# Shaping a minibinder for ribosome-binding factor A

The target, ribosome-binding factor A from Bacillota: MSERLARLAQEIKKEVSSILATEVKDPRLGMISITDVEVARDLAVAKIYFSQLGDEEERARTLEGLERAKGFIRTELAKRLRRVRHTPEIVFLFDPSLEHGTKMDAILKTLQITKEDGVSNEQPGTDRPVPPRS

The starting binder, 76 residues long: PPPPDDDLDPLDRAFDRLDASNGAVAGAFANFERSGGTDASRRAVDRALRRHRRNTDRFARAEDRDDERERRARRQ

The two are predicted to dock like this:
Amino acid sequence: MSERLARLAQEIKKEVSSILATEVKDPRLGMISITDVEVARDLAVAKIYFSQLGDEEERARTLEGLERAKGFIRTELAKRLRRVRHTPEIVFLFDPSLEHGTKMDAILKTLQITKEDGVSNEQPGTDRPVPPRS
Amino acid sequence: PPPPDDDLDPLDRAFDRLDASNGAVAGAFANFERSGGTDASRRAVDRALRRHRRNTDRFARAEDRDDERERRARRQ
Repeated sequence: MSERLARLAQEIKKEVSSILATEVKDPRLGMISITDVEVARDLAVAKIYFSQLGDEEERARTLEGLERAKGFIRTELAKRLRRVRHTPEIVFLFDPSLEHGTKMDAILKTLQITKEDGVSNEQPGTDRPVPPRS
Repeated sequence: PPPPDDDLDPLDRAFDRLDASNGAVAGAFANFERSGGTDASRRAVDRALRRHRRNTDRFARAEDRDDERERRARRQ
């Protein structure tokens, strides 16, 4: 990934974290961590990975809340980004890495079993030309 | 807001063009929706998508050249 894309990804990570902490009214969304951002090479989409301790039902609810707030978050992000004039569409994805690196999965890490599907060059995202939901 | 700068290196210029065409795609889609999906607005979306694809390819090539220069410099 080029230096320009990496800097954009880090800017998005910083600003989305701030927006979730300060601008979103749902306190459940303020309790998540943004762990990584991947920006598609064509700038069309930014995949925003989040983590949260909790069961599957709580994570599903959090994802639903993020999807409901996606438009607002993107609008706030667009006001803050300086490395682009047009903000990518954003997609939230759960990142299980915090769960794996916590108490329950620590045994696998002591065996030096790390994530086997390291970030590859594959871009599985759907390049959807559908207009943003309003 | 970043100032426009004619002294940008080729990678930065390719990135700026990519950013601009990404915005043009978004604008074409917004116009497609407002127009109710006319043939003219659909053709404008198609043109914006083709231009953006070309800019994506140019940016990828600029990235490859920049990565090659960095690898040679590190071996020194």

The site comprises the target's N-terminus and adjoining helix (Met1 to Leu8), a loop from Arg41 to Ala44, and another from Arg83 to His86. Two binder helices lie against it.

Every structure and outcome here is a computational prediction, presumably a reasonable guess but never a measurement. Each round makes replacements in the template, the best binder so far, and compares the result with it.

## The first helix and the target's loops

L18N with D19Y: keep or toss? Toss; predicted binding worsens sharply, and no reliable complex emerges. In the template, Leu18 rests on the target's Asp42 and Leu43, while Asp19 lies against Val84 and Arg85 and hydrogen-bonds to the backbone of Arg85 and His86. Asparagine makes a greasy contact polar, and tyrosine swaps a compact carboxylate for a bulky ring. Either could be responsible.

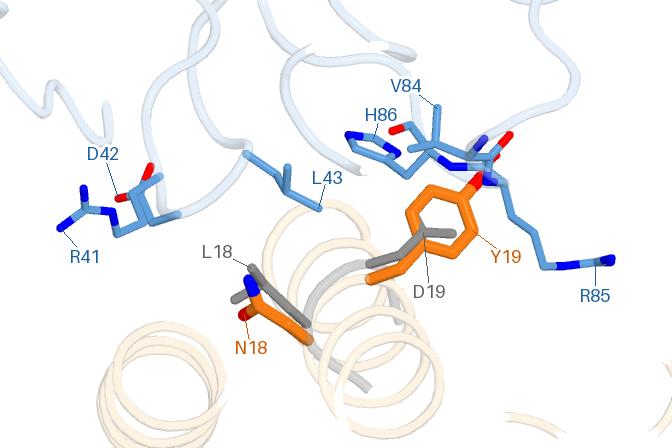
L18N and D19Y overlaid on the template's pose near target Leu43 and Arg85, with old side chains gray, new ones orange and target residues blue. Dashes in these pictures mark polar contacts in a single prediction; only those that persist from model to model count as bonds in the text.

How do D19L and G23R alter the interaction? It is predicted to be greatly diminished, with no convincing pose. Leucine is roughly the size of the binder's Asp19, but its side chain cannot hydrogen-bond. Gly23 only grazes the target's His86, and arginine there would put bulk and positive charge near a loop already carrying arginines.

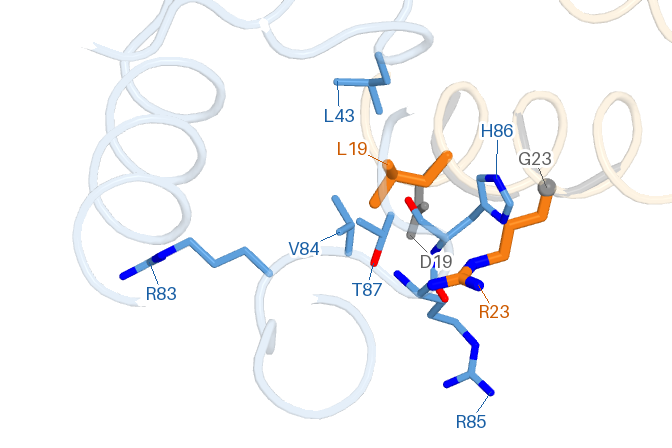
D19L and G23R overlaid on the template's pose near target Arg85 and His86.

## Around the target's Arg4 and Asp42

Which binds more strongly, the template or a variant with D5E and L11A? The variant, by prediction, and it becomes the template. Binder position 5, in a loop, makes no lasting contact either way. Ala11 still touches the target's Arg4, as leucine did, but Arg4 now also meets the binder's Phe59 and forms salt bridges with Glu63 and Asp66. The smaller side chain may let Arg4 reach the second helix, though the two replacements are not tested apart.

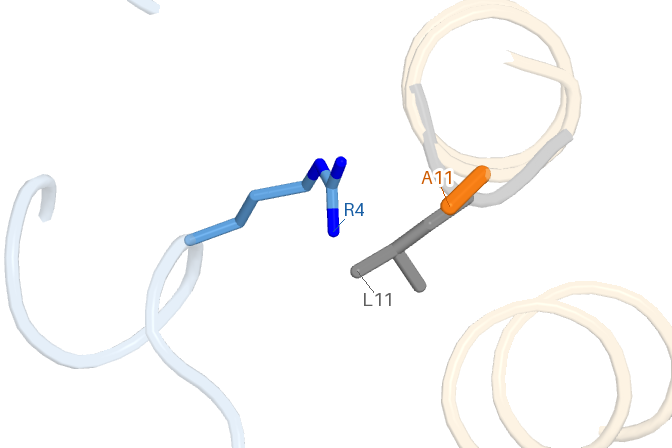
L11A beside target Arg4.

Plainly, do H52K and F59I help or harm? They harm predicted binding badly, leaving the docking uncertain. On the second helix, His52 touches the target's Asp42 and hydrogen-bonds to its backbone, and Phe59 covers Arg4 and Leu5. Lysine trades a ring for a flexible charged chain, while isoleucine lacks phenylalanine's reach and flat face. This round cannot apportion the loss.

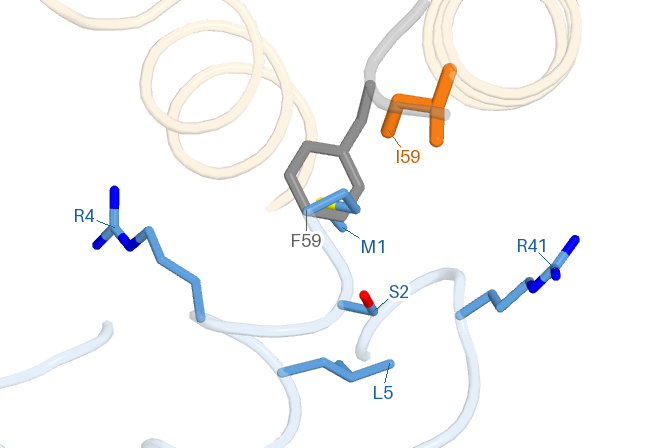
F59I among target Arg4, Leu5 and Arg41.

Do D19I and E63L disrupt association? Yes, severely in the prediction, which finds no dependable pose. The binder's Glu63 hydrogen-bonds to the target's Ser2 and pairs with Arg4, while Asp19 holds the backbone of Arg85 and His86. Hydrocarbon side chains can do neither job, so the binder probably loses polar anchors on both helices.

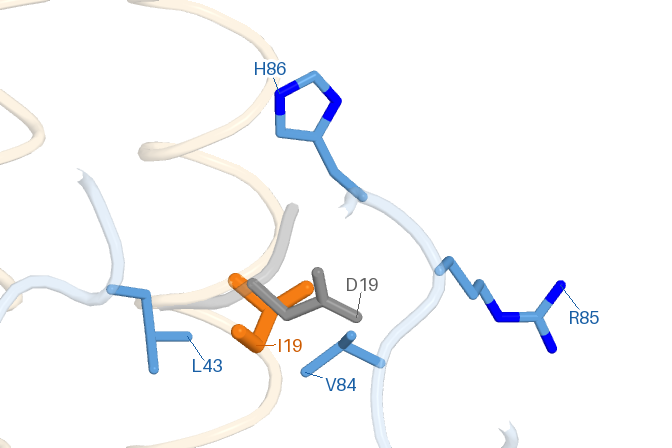
D19I overlaid on the template's pose near target Val84, Arg85 and His86.

## The binder's Phe15 and its partners

Keep or toss F15Y with D19S? Toss; modelled binding is far worse. The binder's Phe15 nestles among the target's Arg4, Leu43 and Val84. Tyrosine keeps the first two but exchanges Val84 for Arg83, hydrogen-bonding to its backbone. Ser19 retains the bond to Arg85's backbone but loses His86 and Val84. The binder's Asp16 gains a salt bridge to Arg85, yet the new polar contacts apparently cannot make up for those lost.

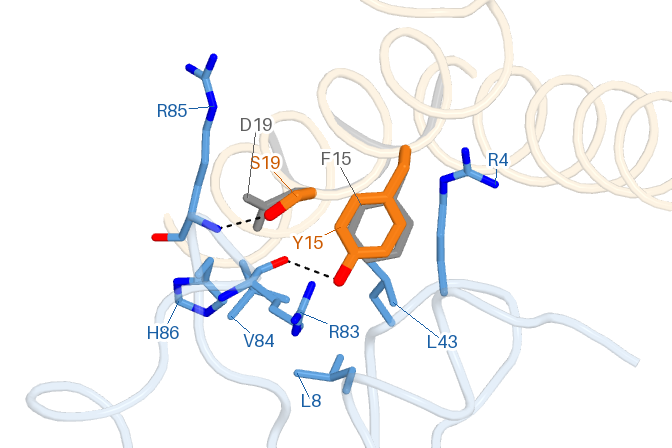
F15Y and D19S near target Leu43, Arg83, Val84 and Arg85.

What does F15Y do to the interaction when paired with E63L? The pair is expected to weaken it greatly, and the binder has no clear placement. Asp19 is intact this time, but tyrosine brings a hydroxyl toward the target's Leu43 and Val84, and leucine cannot supply Glu63's bonds to Ser2 and Arg4. Both replacements have now fared badly with different partners, though neither has been tried alone.

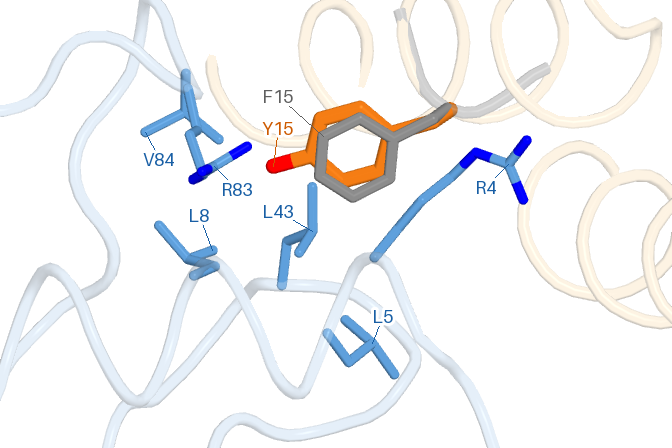
F15Y overlaid on the template's pose among target Arg4, Leu43 and Val84.

How does a variant with F15H and D19W rank against the template? The template is predicted to bind much more strongly, and the variant finds no credible pose. Histidine is smaller and more polar than phenylalanine, probably a poorer match for the target's Leu43 and Val84. Tryptophan puts a large ring system where aspartate fits closely against the Arg85 and His86 backbone.

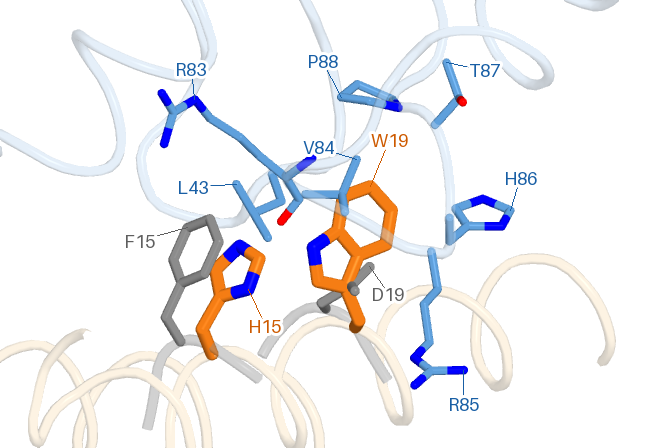
F15H and D19W overlaid on the template's pose near target Leu43, Val84 and His86.

## Along both helices

Do G27T and D66E help or harm? They help predicted binding, and both enter the template. Binder position 27 has no stable contact before or after, and Glu66 keeps aspartate's salt bridge to the target's Arg4, so the contacts do not explain the gain. Replacing glycine might steady the first helix, or the longer acid might reach Arg4 more comfortably.

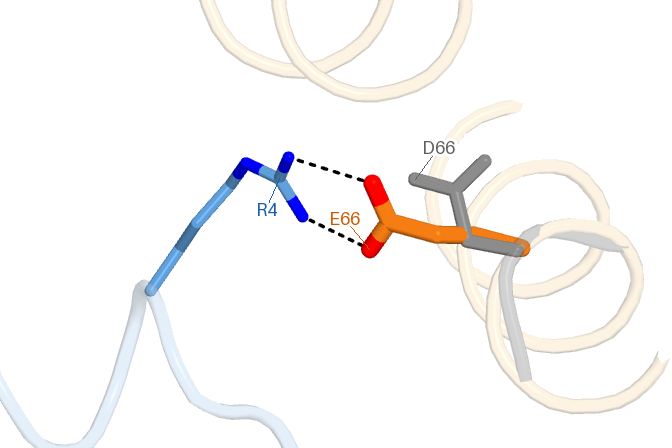
D66E beside target Arg4, with the old binder overlaid on the new pose.

Is association disrupted by A11V and H52M? Yes, the predicted loss is large, with no trustworthy complex. The binder's Ala11 now only brushes the target's Arg4, and branched valine could crowd that spot or sit less well in the helix. Methionine cannot reproduce His52's side-chain hydrogen bond to the backbone of the target's Asp42.

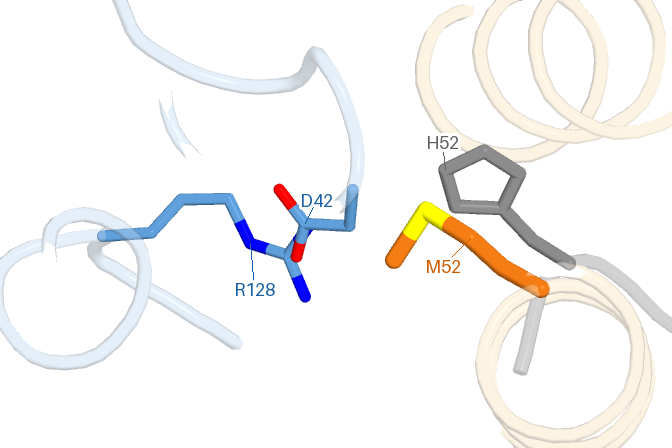
H52M near target Asp42 and Arg128.

D46E with E63Y: keep or toss? Toss; computed binding falls steeply and the pose is unresolved. The binder's Asp46 scarcely reaches Ser134 at the target's tail, and glutamate preserves its charge. Tyrosine at 63 is the likelier cause, since a bulky neutral ring cannot form a salt bridge with the target's Arg4.

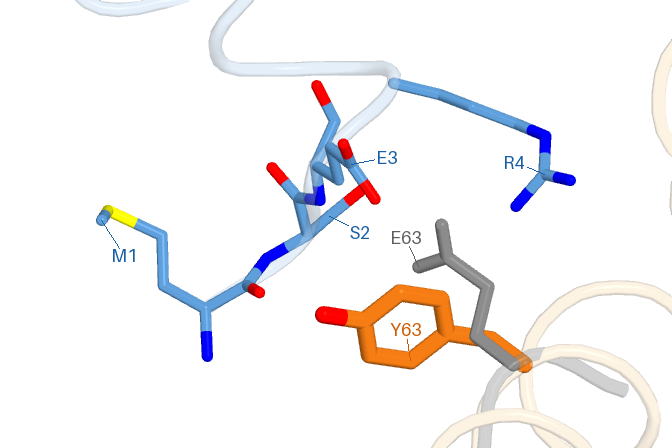
E63Y overlaid on the template's pose near target Ser2 and Arg4.

How do F15N and L18G change the interaction? It is greatly diminished in the prediction, with no settled arrangement. The binder's Phe15 and Leu18 both press on the target's Leu43. Asparagine and glycine strip away most of that nonpolar surface, and glycine may also loosen the helix.

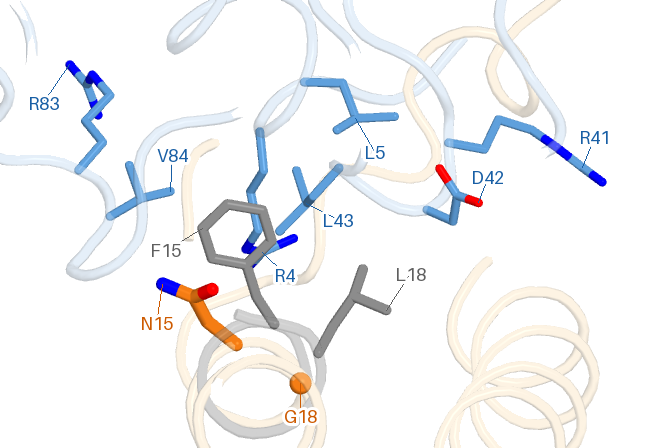
F15N and L18G overlaid on the template's pose around target Asp42, Leu43 and Val84.

Which binds more strongly, a variant with F29Q and H52K or the template? Neither; their predicted binding looks equivalent, and the template stays. Binder position 29 has no persistent contact as either residue. Lys52 replaces histidine's backbone hydrogen bond with a salt bridge to the target's Asp42, while the binder's Asn22 leaves Leu43 to bond with Asp42's backbone. Lysine is thus tolerable here, which casts suspicion on F59I in their earlier pairing.

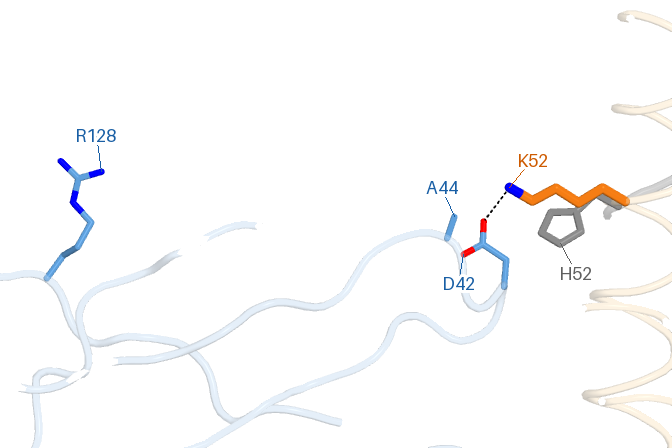
H52K near target Asp42 and Ala44.

Are D19Y and V25F a help or a harm? A serious harm to predicted binding, with no reliable docking. The binder's Val25 has no regular contact to lose, though a larger ring could disturb its surroundings. Tyrosine again removes the carboxylate that holds the target's Arg85 and His86 backbone, and that is the more plausible explanation.

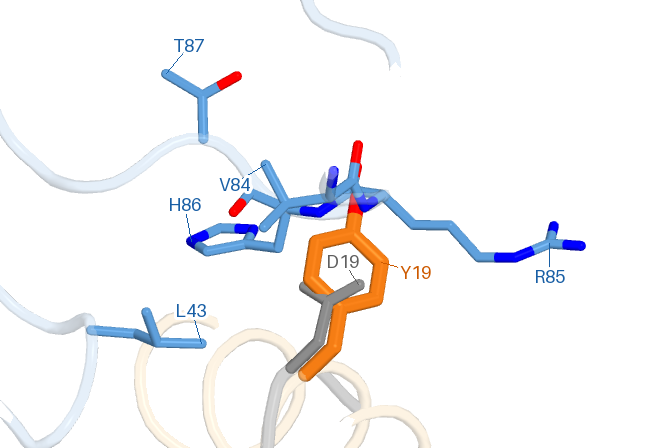
D19Y overlaid on the template's pose near target Arg85 and His86.

## The target's Leu43 loop and its surroundings

Do N22W and F29E disrupt association? Yes, modelled binding is weaker, and the template stands. The binder's Asn22 touches the target's Leu43 and His86 and hydrogen-bonds to Leu43's backbone. Tryptophan lies against Ala44 and His86 instead, and the binder's Thr56 gains contact with Arg41. Glu29 stays clear of the target, so the loss may come from giving up that bond for a bulky ring.

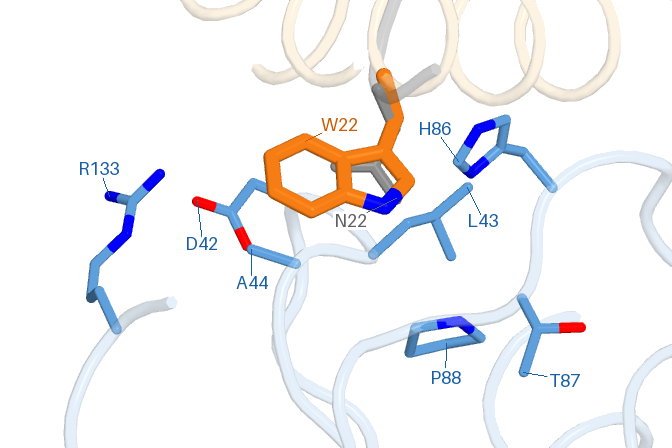
N22W among target Leu43, Ala44 and His86.

Keep or toss L18V with F29R? Keep; predicted binding improves, and this becomes the template. Val18 preserves leucine's contacts with the target's Asp42 and Leu43, while Arg29 makes no steady contact. The binder's Phe15 and Asp16 now engage Arg83, the latter by a salt bridge, and Thr56 meets Arg41, although Asn22 loses His86. A smaller side chain that is still nonpolar may let the helix settle differently, but arginine could also contribute by replacing a hydrophobic ring outside the interface.

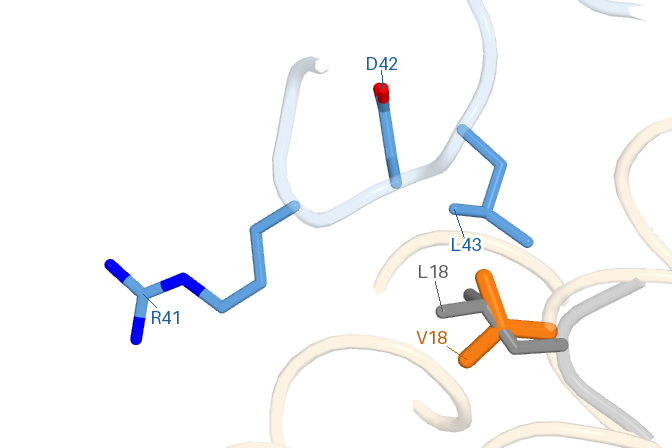
L18V beside target Arg41, Asp42 and Leu43.

How do D12G and F59Y alter the interaction? They leave its predicted strength about the same, so the template is retained. Gly12 gives up aspartate's salt bridges to the target's Arg4 and Arg83. Tyr59 keeps Arg41 and hydrogen-bonds to Ser2, but no longer covers Arg4 and Leu5. The binder's Phe15 and Asp16 also lose Arg83, and Asn22 stops packing against Leu43. The new bond may compensate, but the contacts do not readily explain why so many losses cost so little.

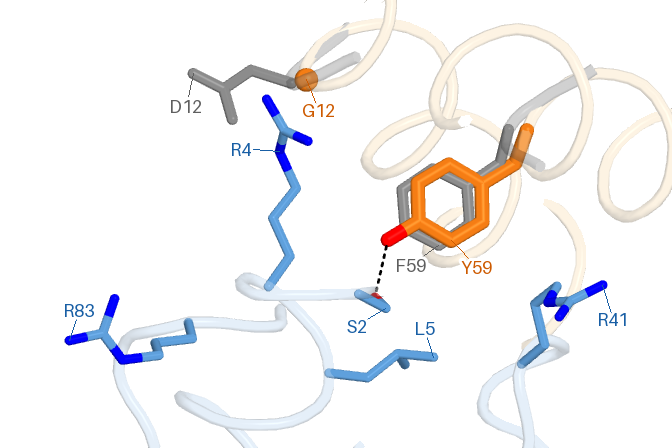
D12G and F59Y near target Ser2, Arg4, Arg41 and Arg83.

## The whole interface

The best design carries D5E, L11A, L18V, G27T, F29R and D66E. It has a confidently modelled interface and is predicted to bind far better than the starting binder.

Its sequence: PPPPEDDLDPADRAFDRVDASNGAVATARANFERSGGTDASRRAVDRALRRHRRNTDRFARAEDREDERERRARRQ

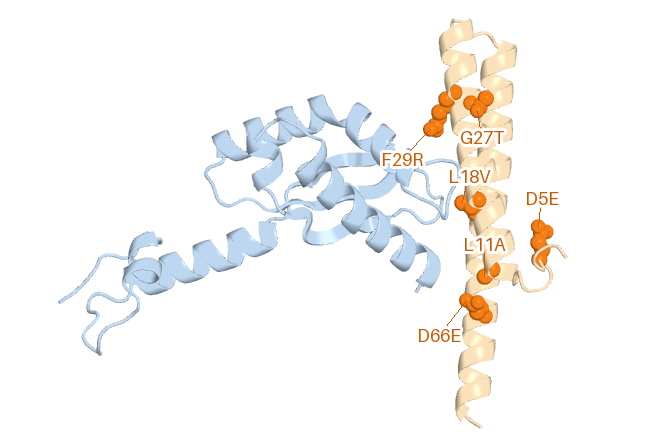
The final complex, with the target pale blue, the binder pale orange and side chains that differ from the start as orange spheres.

Because replacements come in pairs, preferences at single positions are inferences. On the first helix, the predictions favor phenylalanine at 15 and a modest nonpolar side chain such as valine at 18, both against the target's Leu43. They favor aspartate at 19 and asparagine at 22 for hydrogen bonds to the target's loop backbones. Every variant that changes Phe15 or Asp19 fares far worse.

Around the target's Arg4, the predictions favor a small residue at binder position 11, glutamates at 63 and 66, and an aromatic ring at 59. The binder's Asp9 and Asp12 add salt bridges to Arg4, and Asp12 and Asp16 pair with Arg83, though the Asp12 and Asp16 bridges appear dispensable, at least with Tyr59. Facing the target's Asp42, position 52 suits histidine and tolerates lysine.

The changes to avoid, on these predictions, are hydrophobic or aromatic residues in place of the acids at 19 and 63, added polarity at 15, a polar residue or glycine at 18, and a bulky ring at 22.